# Nanobody substitutions against Immunity protein 51

The target is Immunity protein 51 from the Terrabacteria group.

Target sequence: MNEDLEKKLEPFFWIEYKGGVSLGLSAGSFKKEIFDTRKDEGFEGNGYDWGSLARVFLNEKMPELKGEINLDPEAEMFSAYSKNAMALQKFALGFRAMCDDDEMMSNLFSQVEID

Starting nanobody, numbered sequentially rather than by an antibody scheme: QVQLQESGGGLVQAGGSLRLSCAASGGVTNFAAMAWFRQAPGKAREFAAGIISPLGIIDYEDSVKGRFTISRDNAKNTMYLQMNSLKPEDTAVYYCAALDPSRKIITGREGYMDYWGKGTQVTVSS

Computed backbone of the complex, before any changes:
């Protein structure tokens, strides 16, 4: 893991452990303005909201990774994990790059369904 | 300054139990990871157990899995290692280590830990 990856993924963090790798985000502030566009529908920018966005992103932008990436969000924490480090890294870089593209992020978020 | 202080080591017979404590001071209460390492005489220091705070991941070295339990008390800013069914090969100096909350690459490998305690001796006799 190199310094360039850490900088490219910020504010996400990258975890390496015996069972695999994980990408995490402490939810609640990063890109909250996007989630606030649907605040009256109950979106808060929490970990579940990020998880729903990640599912849409995977389906629309990286469908080849759907069998490799596991989403395990919680109220305060977005989490994605995999035993395949290369797959998770590809997802992580793509998902983080989506966050820099406000039009793409807003378009994908508009596809998130209310349960 | 962040300081880690281990306690609870000592001499115990094989099959016995000890509980190690690692009290953290210096104003940081949200370490990205905390871990126990151990160094047996004449050997390299090695990972024993760790906890990764952002995701609550707990990891154990295979040789201690099922016998050791790592935990944290956030109110006391203290990490514990409950060591049961101790064996003579568990004899080592046990070190507490922690990763600064500013780290975005989080791993339990020794080369990445920011803070280290001085260690506490655990000796398991036959």
């Amino acid at each position: 893991m190199n310094e360039d990856l850490e900088k490219k993924l910020e504010p996400f963090f990258w975890i390496e452990y015996k069972g695999g790798v994980s990408l995490g985000l402490s939810a609640g502030s990063f890109k909250k303005e996007i989630f606030d566009t649907r605040k009256d529908e109950g979106f808060e920018g929490n970990g579940y909201d990020w998880g729903s966005l990640a599912r849409v992103f995977l389906n629309e932008k990286m469908p080849e990774l759907k069998g490799e990436i596991n989403l395990d969000p919680e109220a305060e924490m977005f989490s994605a994990y995999s035993k395949n480090a290369m797959a998770l890294q590809k997802f992580a870089l793509g998902f983080r790059a989506m966050c820099d593209d406000d039009e793409m992020m807003s378009n994908l978020f508009s596809q998130v369904e209310i349960d | 300054q962040v300081q880690l202080q281990e306690s609870g080591g000592g001499l115990v017979q094989a099959g016995g139990s000890l509980r190690l404590s690692c009290a953290a001071s210096g104003g940081v209460t949200n370490f990205a990871a905390m871990a126990w390492f151990r160094q047996a005489p004449g050997k390299a220091r090695e990972f024993a157990a760790g906890i990764i705070s952002p995701l609550g991941i707990i990891d154990y070295e295979d040789s201690v899995k099922g016998r050791f339990t790592i935990s944290r008390d956030n109110a006391k800013n203290t990490m514990y290692l409950q060591m049961n069914s101790l064996k003579p090969e568990d004899t080592a100096v046990y070190y507490c280590a922690a990763l600064d909350p500013s780290r975005k690459i989080i791993t339990g490998r020794e080369g990445y830990m920011d803070y280290w305690g001085k260690g506490t001796q655990v000796t398991v006799s036959s």

All structures and binding changes described here are computational predictions, not experimental observations.

## Step 1: L99A

Replacing L99 in the nanobody's CDR3 with alanine is computed to be favorable relative to the starting design. Neither side chain makes steady contact with the target, but two contacts appear elsewhere: binder D59 rests against target Y17, and binder T107 against target E16. The smaller residue may let the loop settle differently, although the contacts do not establish a cause. The L99A variant becomes the parent, the best design so far and the basis for the next substitution.

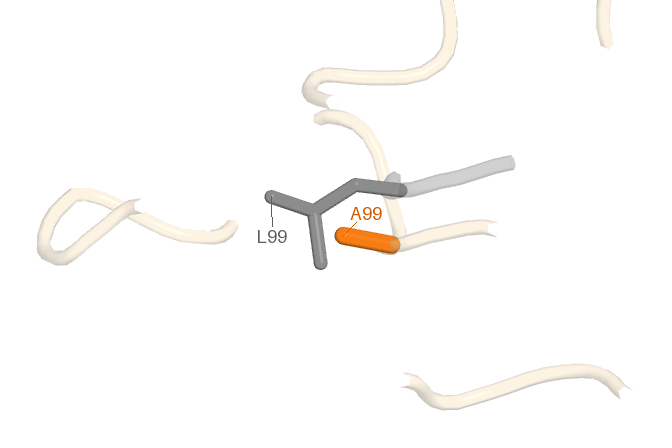
L99A, with no target residue near enough to draw; close-ups show the old side chain in gray, the new one in orange and target residues in blue. In every panel, a dashed line is a polar contact in that particular model; the description keeps to bonds found in a majority of the models.

## Step 2: K104L

K104L, also in CDR3, is computed to be favorable. The lysine lies against target E6 and F13, while its backbone forms hydrogen bonds to E6 and to the backbone of target W14. Leucine preserves all of this and also touches target E10.

Despite the nearby glutamates, the lysine makes no salt bridge, so its charge may contribute little. A branched hydrocarbon probably fits better against the ring of F13 and the nonpolar stems of the glutamates. K104L is carried forward.

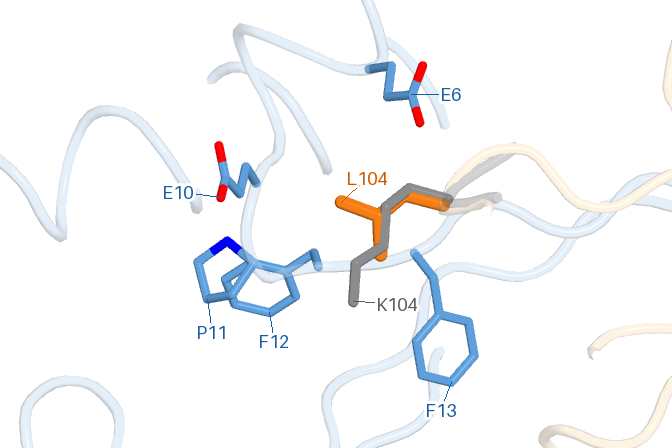
K104L beside target E6, E10 and F13.

## Step 3: L104T

Threonine at binder position 104 is computed to be unfavorable compared with the parent's leucine. It retains the backbone hydrogen bonds and the packing with target E6 and F13, and it adds a hydrogen bond to E6, but it no longer reaches target E10. The new polar bond, which has to compete with water, apparently does not repay the loss of leucine's larger nonpolar surface. L104 stays.

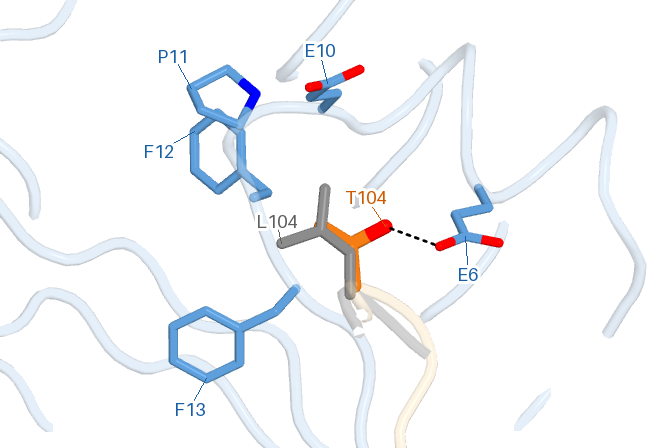
L104T with target E6, E10 and F13.

## Step 4: I105Q and R109N

Together, the CDR3 substitutions I105Q and R109N are computed to be strongly unfavorable. In the parent, I105 sits against target E6 and W14; glutamine touches target M1 and E6 but leaves the tryptophan. At binder position 109, asparagine gives up arginine's salt bridge to target E16 and finds no steady replacement. Binder I106 also loses contact with target F13.

Both aromatic packing and a charge pair are lost, so this step alone cannot assign the cost to either substitution. Neither is kept.

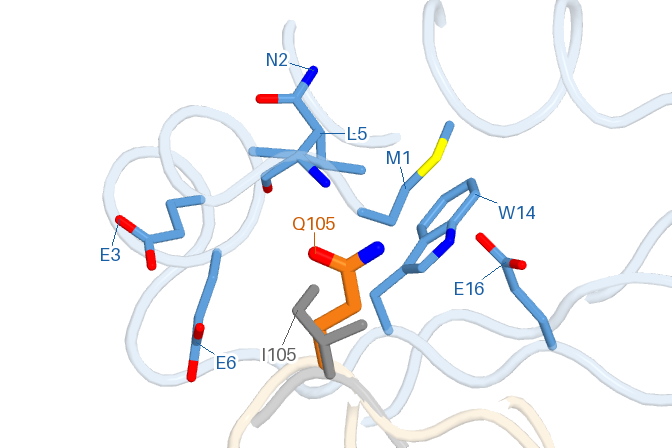
I105Q among target residues including M1, E6 and W14.

## Step 5: T107N and G108F

The CDR3 pair T107N and G108F is computed to be strongly favorable. Binder T107 simply rests against target E16, whereas asparagine keeps that contact and adds a hydrogen bond, as suits an amide next to a carboxylate. Binder position 108 only grazes E16, whether it holds glycine or phenylalanine. Elsewhere, the packing between binder D59 and target Y17 disappears.

The gain could come from the new hydrogen bond, from a stiffer loop once the flexible glycine is replaced, or from both. The two effects are not separated, and both substitutions enter the parent.

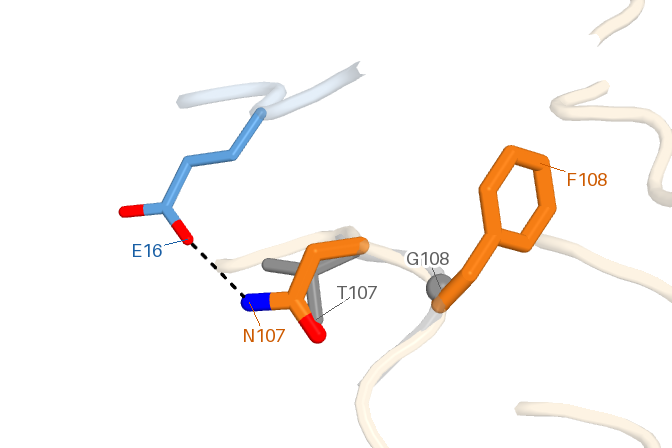
T107N and G108F near target E16.

## Step 6: I105F and I106A

Combining I105F with I106A in CDR3 is computed to be strongly unfavorable. The parent's I105 contacts target L5, E6 and W14. Its neighbor I106 lies against target F13 and I15 and pairs its backbone with those of target W14 and E16, fastening the loop along a strand.

The variant cannot be placed reliably on the target, so its contacts are unknown. Phenylalanine may crowd the first site, and alanine would strip most of the nonpolar surface from the second. Both isoleucines are retained.

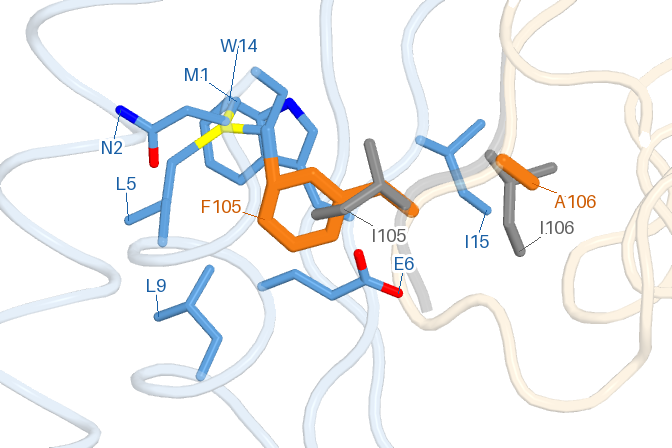
I105F and I106A with target L5, E6, W14 and I15.

## Step 7: I57P

In CDR2, I57P is computed to be strongly unfavorable. Isoleucine covers target I15 and Y17, while proline touches target Y17 and Y81 in a shifted binding pose. Binder N30 gains a hydrogen bond to target S26, and binder A32 and I52 meet target F13 and Y17, respectively. In exchange, binder P54 leaves target F13, binder L55 leaves target I15, and the backbone of binder L104 loses its bond to target E6.

Proline's constrained backbone may reshape CDR2, and the new contacts seem a poor trade for the original hydrophobic fit. The parent is unchanged.

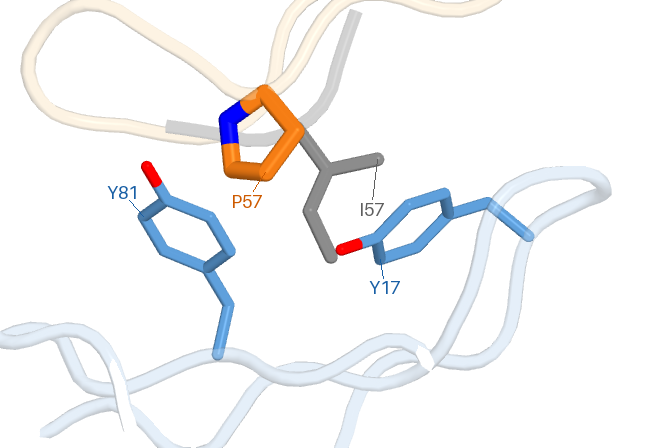
I57P near target Y17 and Y81, with the old binder laid onto the new pose.

## Step 8: I57L and L104F

Making I57L in CDR2 alongside L104F in CDR3 is computed to be unfavorable. Binder L57 still touches target Y17 but loses target I15. Binder F104 keeps every contact of the leucine it replaces and extends to target P11.

Both positions remain hydrophobic, which suggests that shape matters too. Moving the side-chain branch at 57 may leave I15 less well covered, or the ring at 104 may fit awkwardly despite its longer reach. The cost cannot be divided between them, and both are dropped.

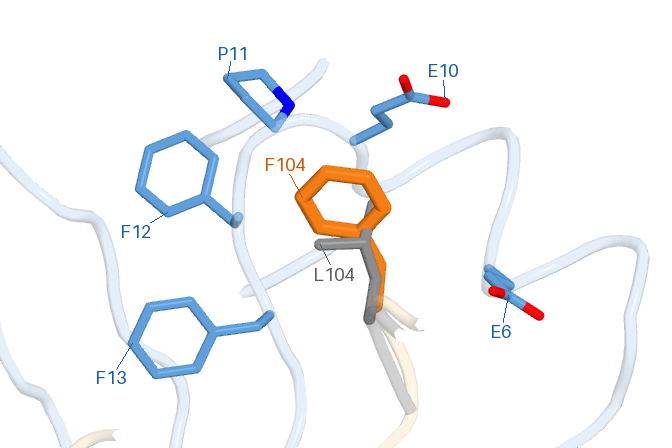
L104F beside target E6, E10, P11 and F13.

## Step 9: L104D and I106Y

The double substitution L104D and I106Y is computed to be strongly unfavorable. Both of the parent's CDR3 side chains lean on target F13, with L104 also meeting target E6 and E10, and I106 meeting target I15. No trustworthy pose emerges for the variant. Aspartate would bring a negative charge near the glutamates, and tyrosine may be too bulky for the isoleucine's place, but these are inferences from the parent's structure. Neither is adopted.

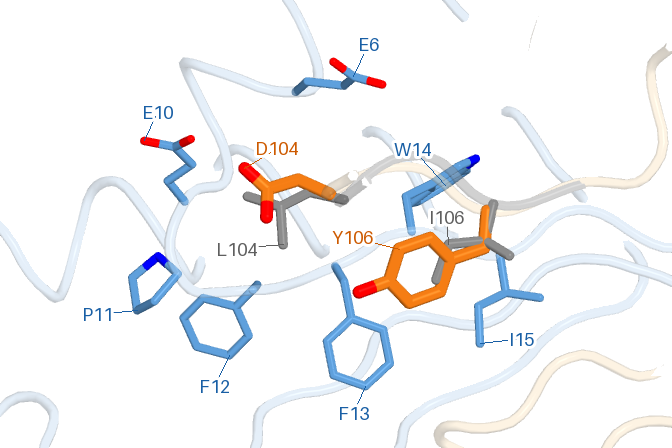
L104D and I106Y with target E6, E10, F13 and I15.

## Step 10: D59N and I106N

Introducing asparagine at both D59 in CDR2 and I106 in CDR3 is computed to be strongly unfavorable. In the parent, D59 rests against target K18 and accepts a hydrogen bond from its backbone, while I106 covers target F13 and I15.

The variant's placement is too uncertain to read contacts from. A neutral amide at 59 could weaken the hydrogen bond, and a polar one at 106 would be a poor partner for the hydrophobic patch. The parent keeps D59 and I106.

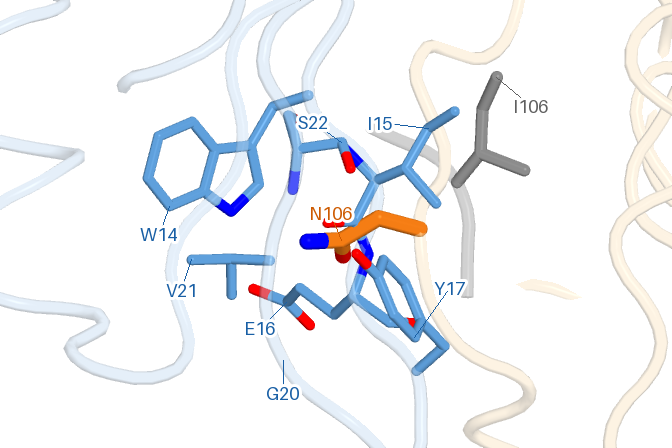
I106N near target W14, I15, E16 and Y17, with the variant laid onto the earlier design's pose.

## Step 11: I57D

Aspartate in place of CDR2 residue I57 is computed to be strongly unfavorable. Where isoleucine packs against target I15 and Y17, aspartate only brushes them. A short, charged side chain is costly to remove from water and offers little to aliphatic or aromatic neighbors, which probably explains the result. All three replacements tried at 57 weaken or lose the contact with I15. I57 remains.

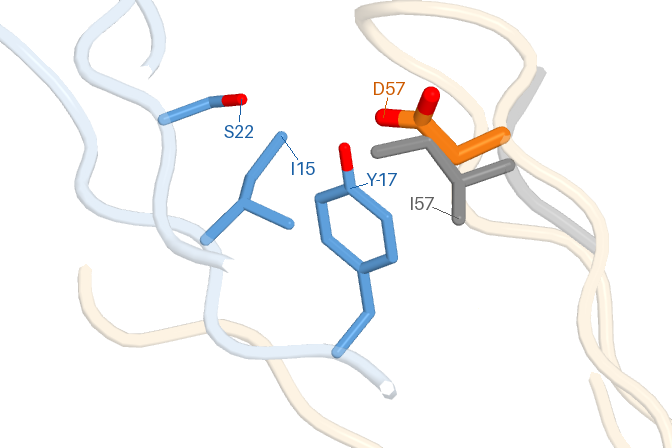
I57D with target I15, Y17 and S22.

## Step 12: R109N

On its own, R109N is computed to be roughly neutral. The salt bridge from this CDR3 arginine to target E16 disappears, and asparagine has no lasting contact with the target, so the bridge seems to add little. This points to I105Q, with its lost packing on target W14, as the likelier cause of the large penalty in step 4, although the parent has changed since then. R109N is not carried forward.

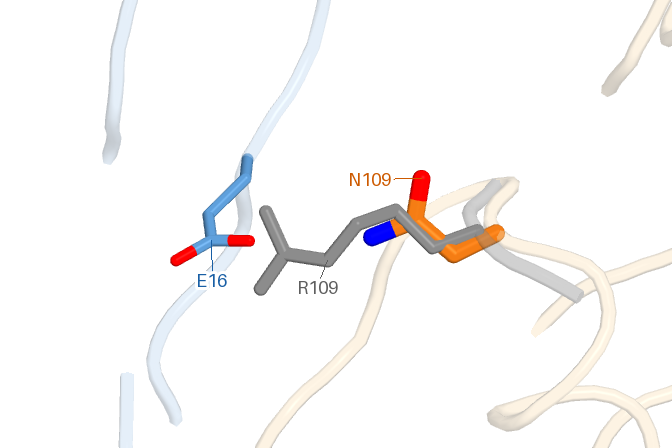
R109N and target E16.

## Step 13: R109S

Serine at binder position 109 is likewise computed to be about neutral. It too gives up the salt bridge to target E16 without forming another steady contact. Surface charge pairs often yield little net benefit, because both partners are well hydrated when apart, and that may be the case here. The parent stays as it is.

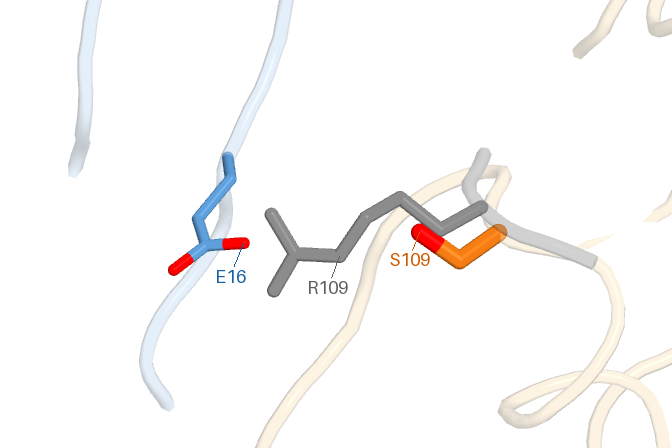
R109S and target E16.

## Step 14: I106N

The single substitution I106N is computed to be strongly unfavorable. The parent's isoleucine combines packing against target F13 and I15 with backbone bonds to target W14 and E16, but the variant has no dependable binding pose. Asparagine is of broadly similar size and could in principle make the same backbone bonds, so the loss of hydrophobic character is the likely problem.

I106N is therefore enough to produce a penalty like that in step 10, leaving the effect of D59N unknown. I106 is kept.

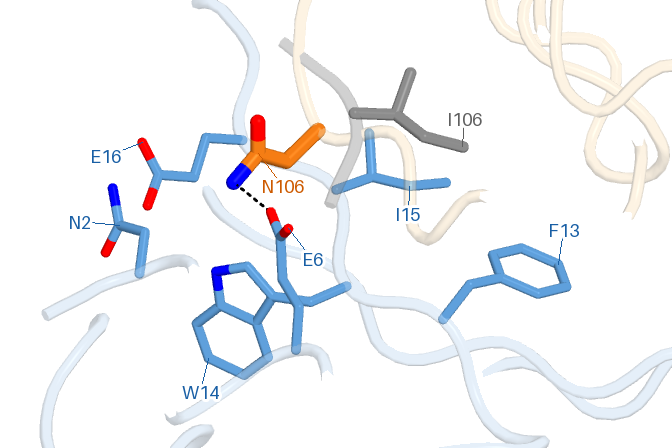
I106N among target F13, W14, I15 and E16.

## Step 15: R109G

Removing the side chain altogether with R109G is computed to be essentially neutral. Binder G109 has no steady target contact in place of the salt bridge to target E16. With asparagine, serine and glycine all tolerated, the predicted binding appears to need neither arginine's charge nor its bulk. None improves on the parent, so R109 stays.

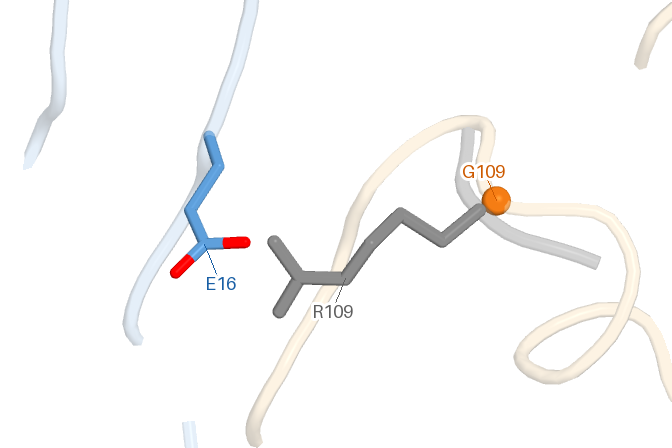
R109G and target E16.

## Step 16: L104D

Taken alone, L104D in CDR3 is computed to be strongly unfavorable. Aspartate keeps the backbone pairing with target W14, but loses the backbone hydrogen bond to target E6 and the packing against target E6, E10 and F13. Its carboxylate also sits close to that of E10.

Repulsion added to lost packing would explain why aspartate costs more than threonine does in step 3. It could also account for step 9 without any contribution from I106Y. The parent retains L104.

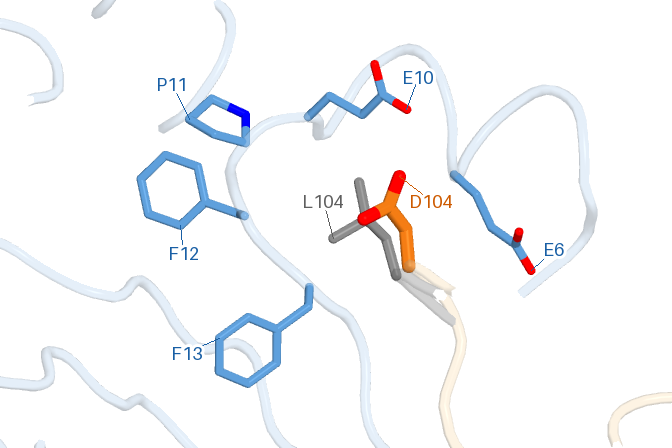
L104D beside target E6, E10 and F13.

## Step 17: N107K

Changing CDR3 residue N107 to lysine is computed to be close to neutral. Lysine still rests against target E16 and replaces asparagine's hydrogen bond with a salt bridge, while binder R109 loses its own bridge to the same glutamate. E16 seems to exchange one positive partner for another with no net gain. N107 is retained.

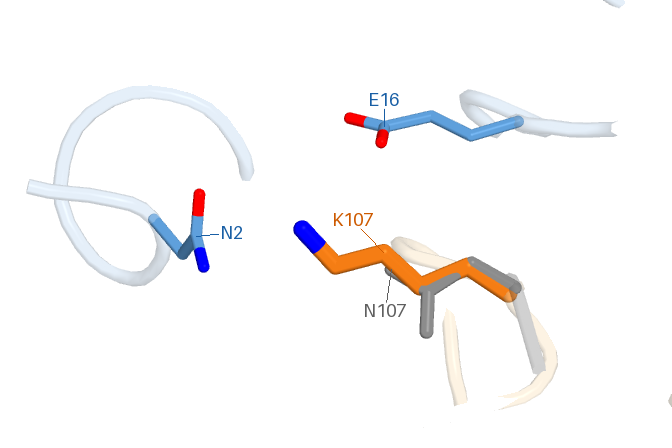
N107K with target N2 and E16.

## Step 18: I52E

The CDR2 substitution I52E is computed to be unfavorable. Both isoleucine and glutamate touch target I15, so the contacts alone do not explain the difference. Glutamate's methylene groups may preserve the packing while its charge pays a price for lying beside a nonpolar residue. I52 stays.

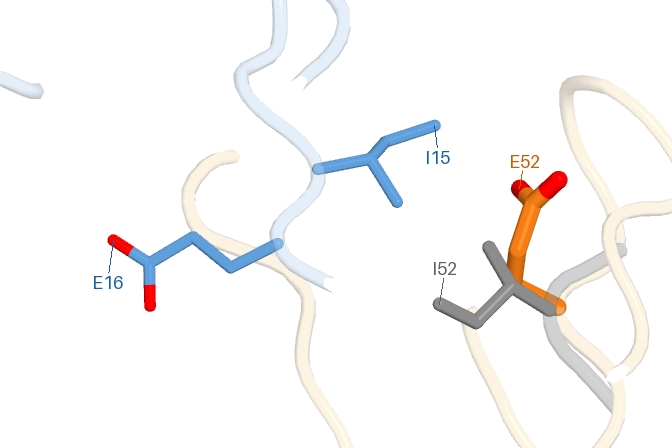
I52E next to target I15 and E16.

## The final design and what the target favors

The best design is the parent established in step 5, carrying L99A, K104L, T107N and G108F. Together these are computed to be strongly favorable relative to the starting nanobody, and the interface is predicted with confidence.

Final sequence: QVQLQESGGGLVQAGGSLRLSCAASGGVTNFAAMAWFRQAPGKAREFAAGIISPLGIIDYEDSVKGRFTISRDNAKNTMYLQMNSLKPEDTAVYYCAAADPSRLIINFREGYMDYWGKGTQVTVSS

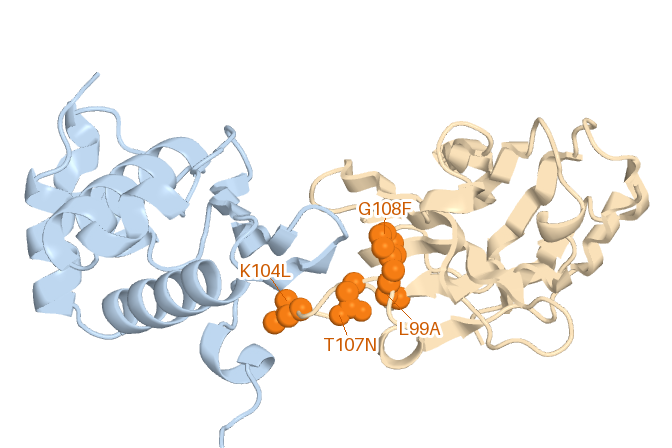
The whole final complex, with the target in pale blue, the binder in pale orange and the side chains that differ from the start as orange spheres.

The predictions favor a binder that pairs its CDR3 backbone with the target strand at W14 and E16 and covers the surrounding side chains with branched hydrophobic residues. Binder positions 104 to 106 are central: leucine at 104 against target E6, E10 and F13, isoleucine at 105 against target L5, E6 and W14, and isoleucine at 106 against target F13 and I15. The evidence for 105 comes only from paired substitutions. In CDR2, isoleucine is preferred at 52 and 57, both touching target I15, with 57 also reaching target Y17. Binder P54 and L55 extend this packing, and binder D59 and D62 engage target K18, though none of these four is tested alone.

Near target E16, asparagine and lysine serve about equally at binder position 107, in a loop that carries F108, and position 109 tolerates losing its salt bridge. Alanine is favored over leucine at binder position 99, probably through an indirect effect.

The predictions disfavor acidic residues at binder positions 52, 57 and 104, proline at 57, and polar replacements within 104 to 106. On this target, an added hydrogen bond appears unlikely to make up for lost hydrophobic fit.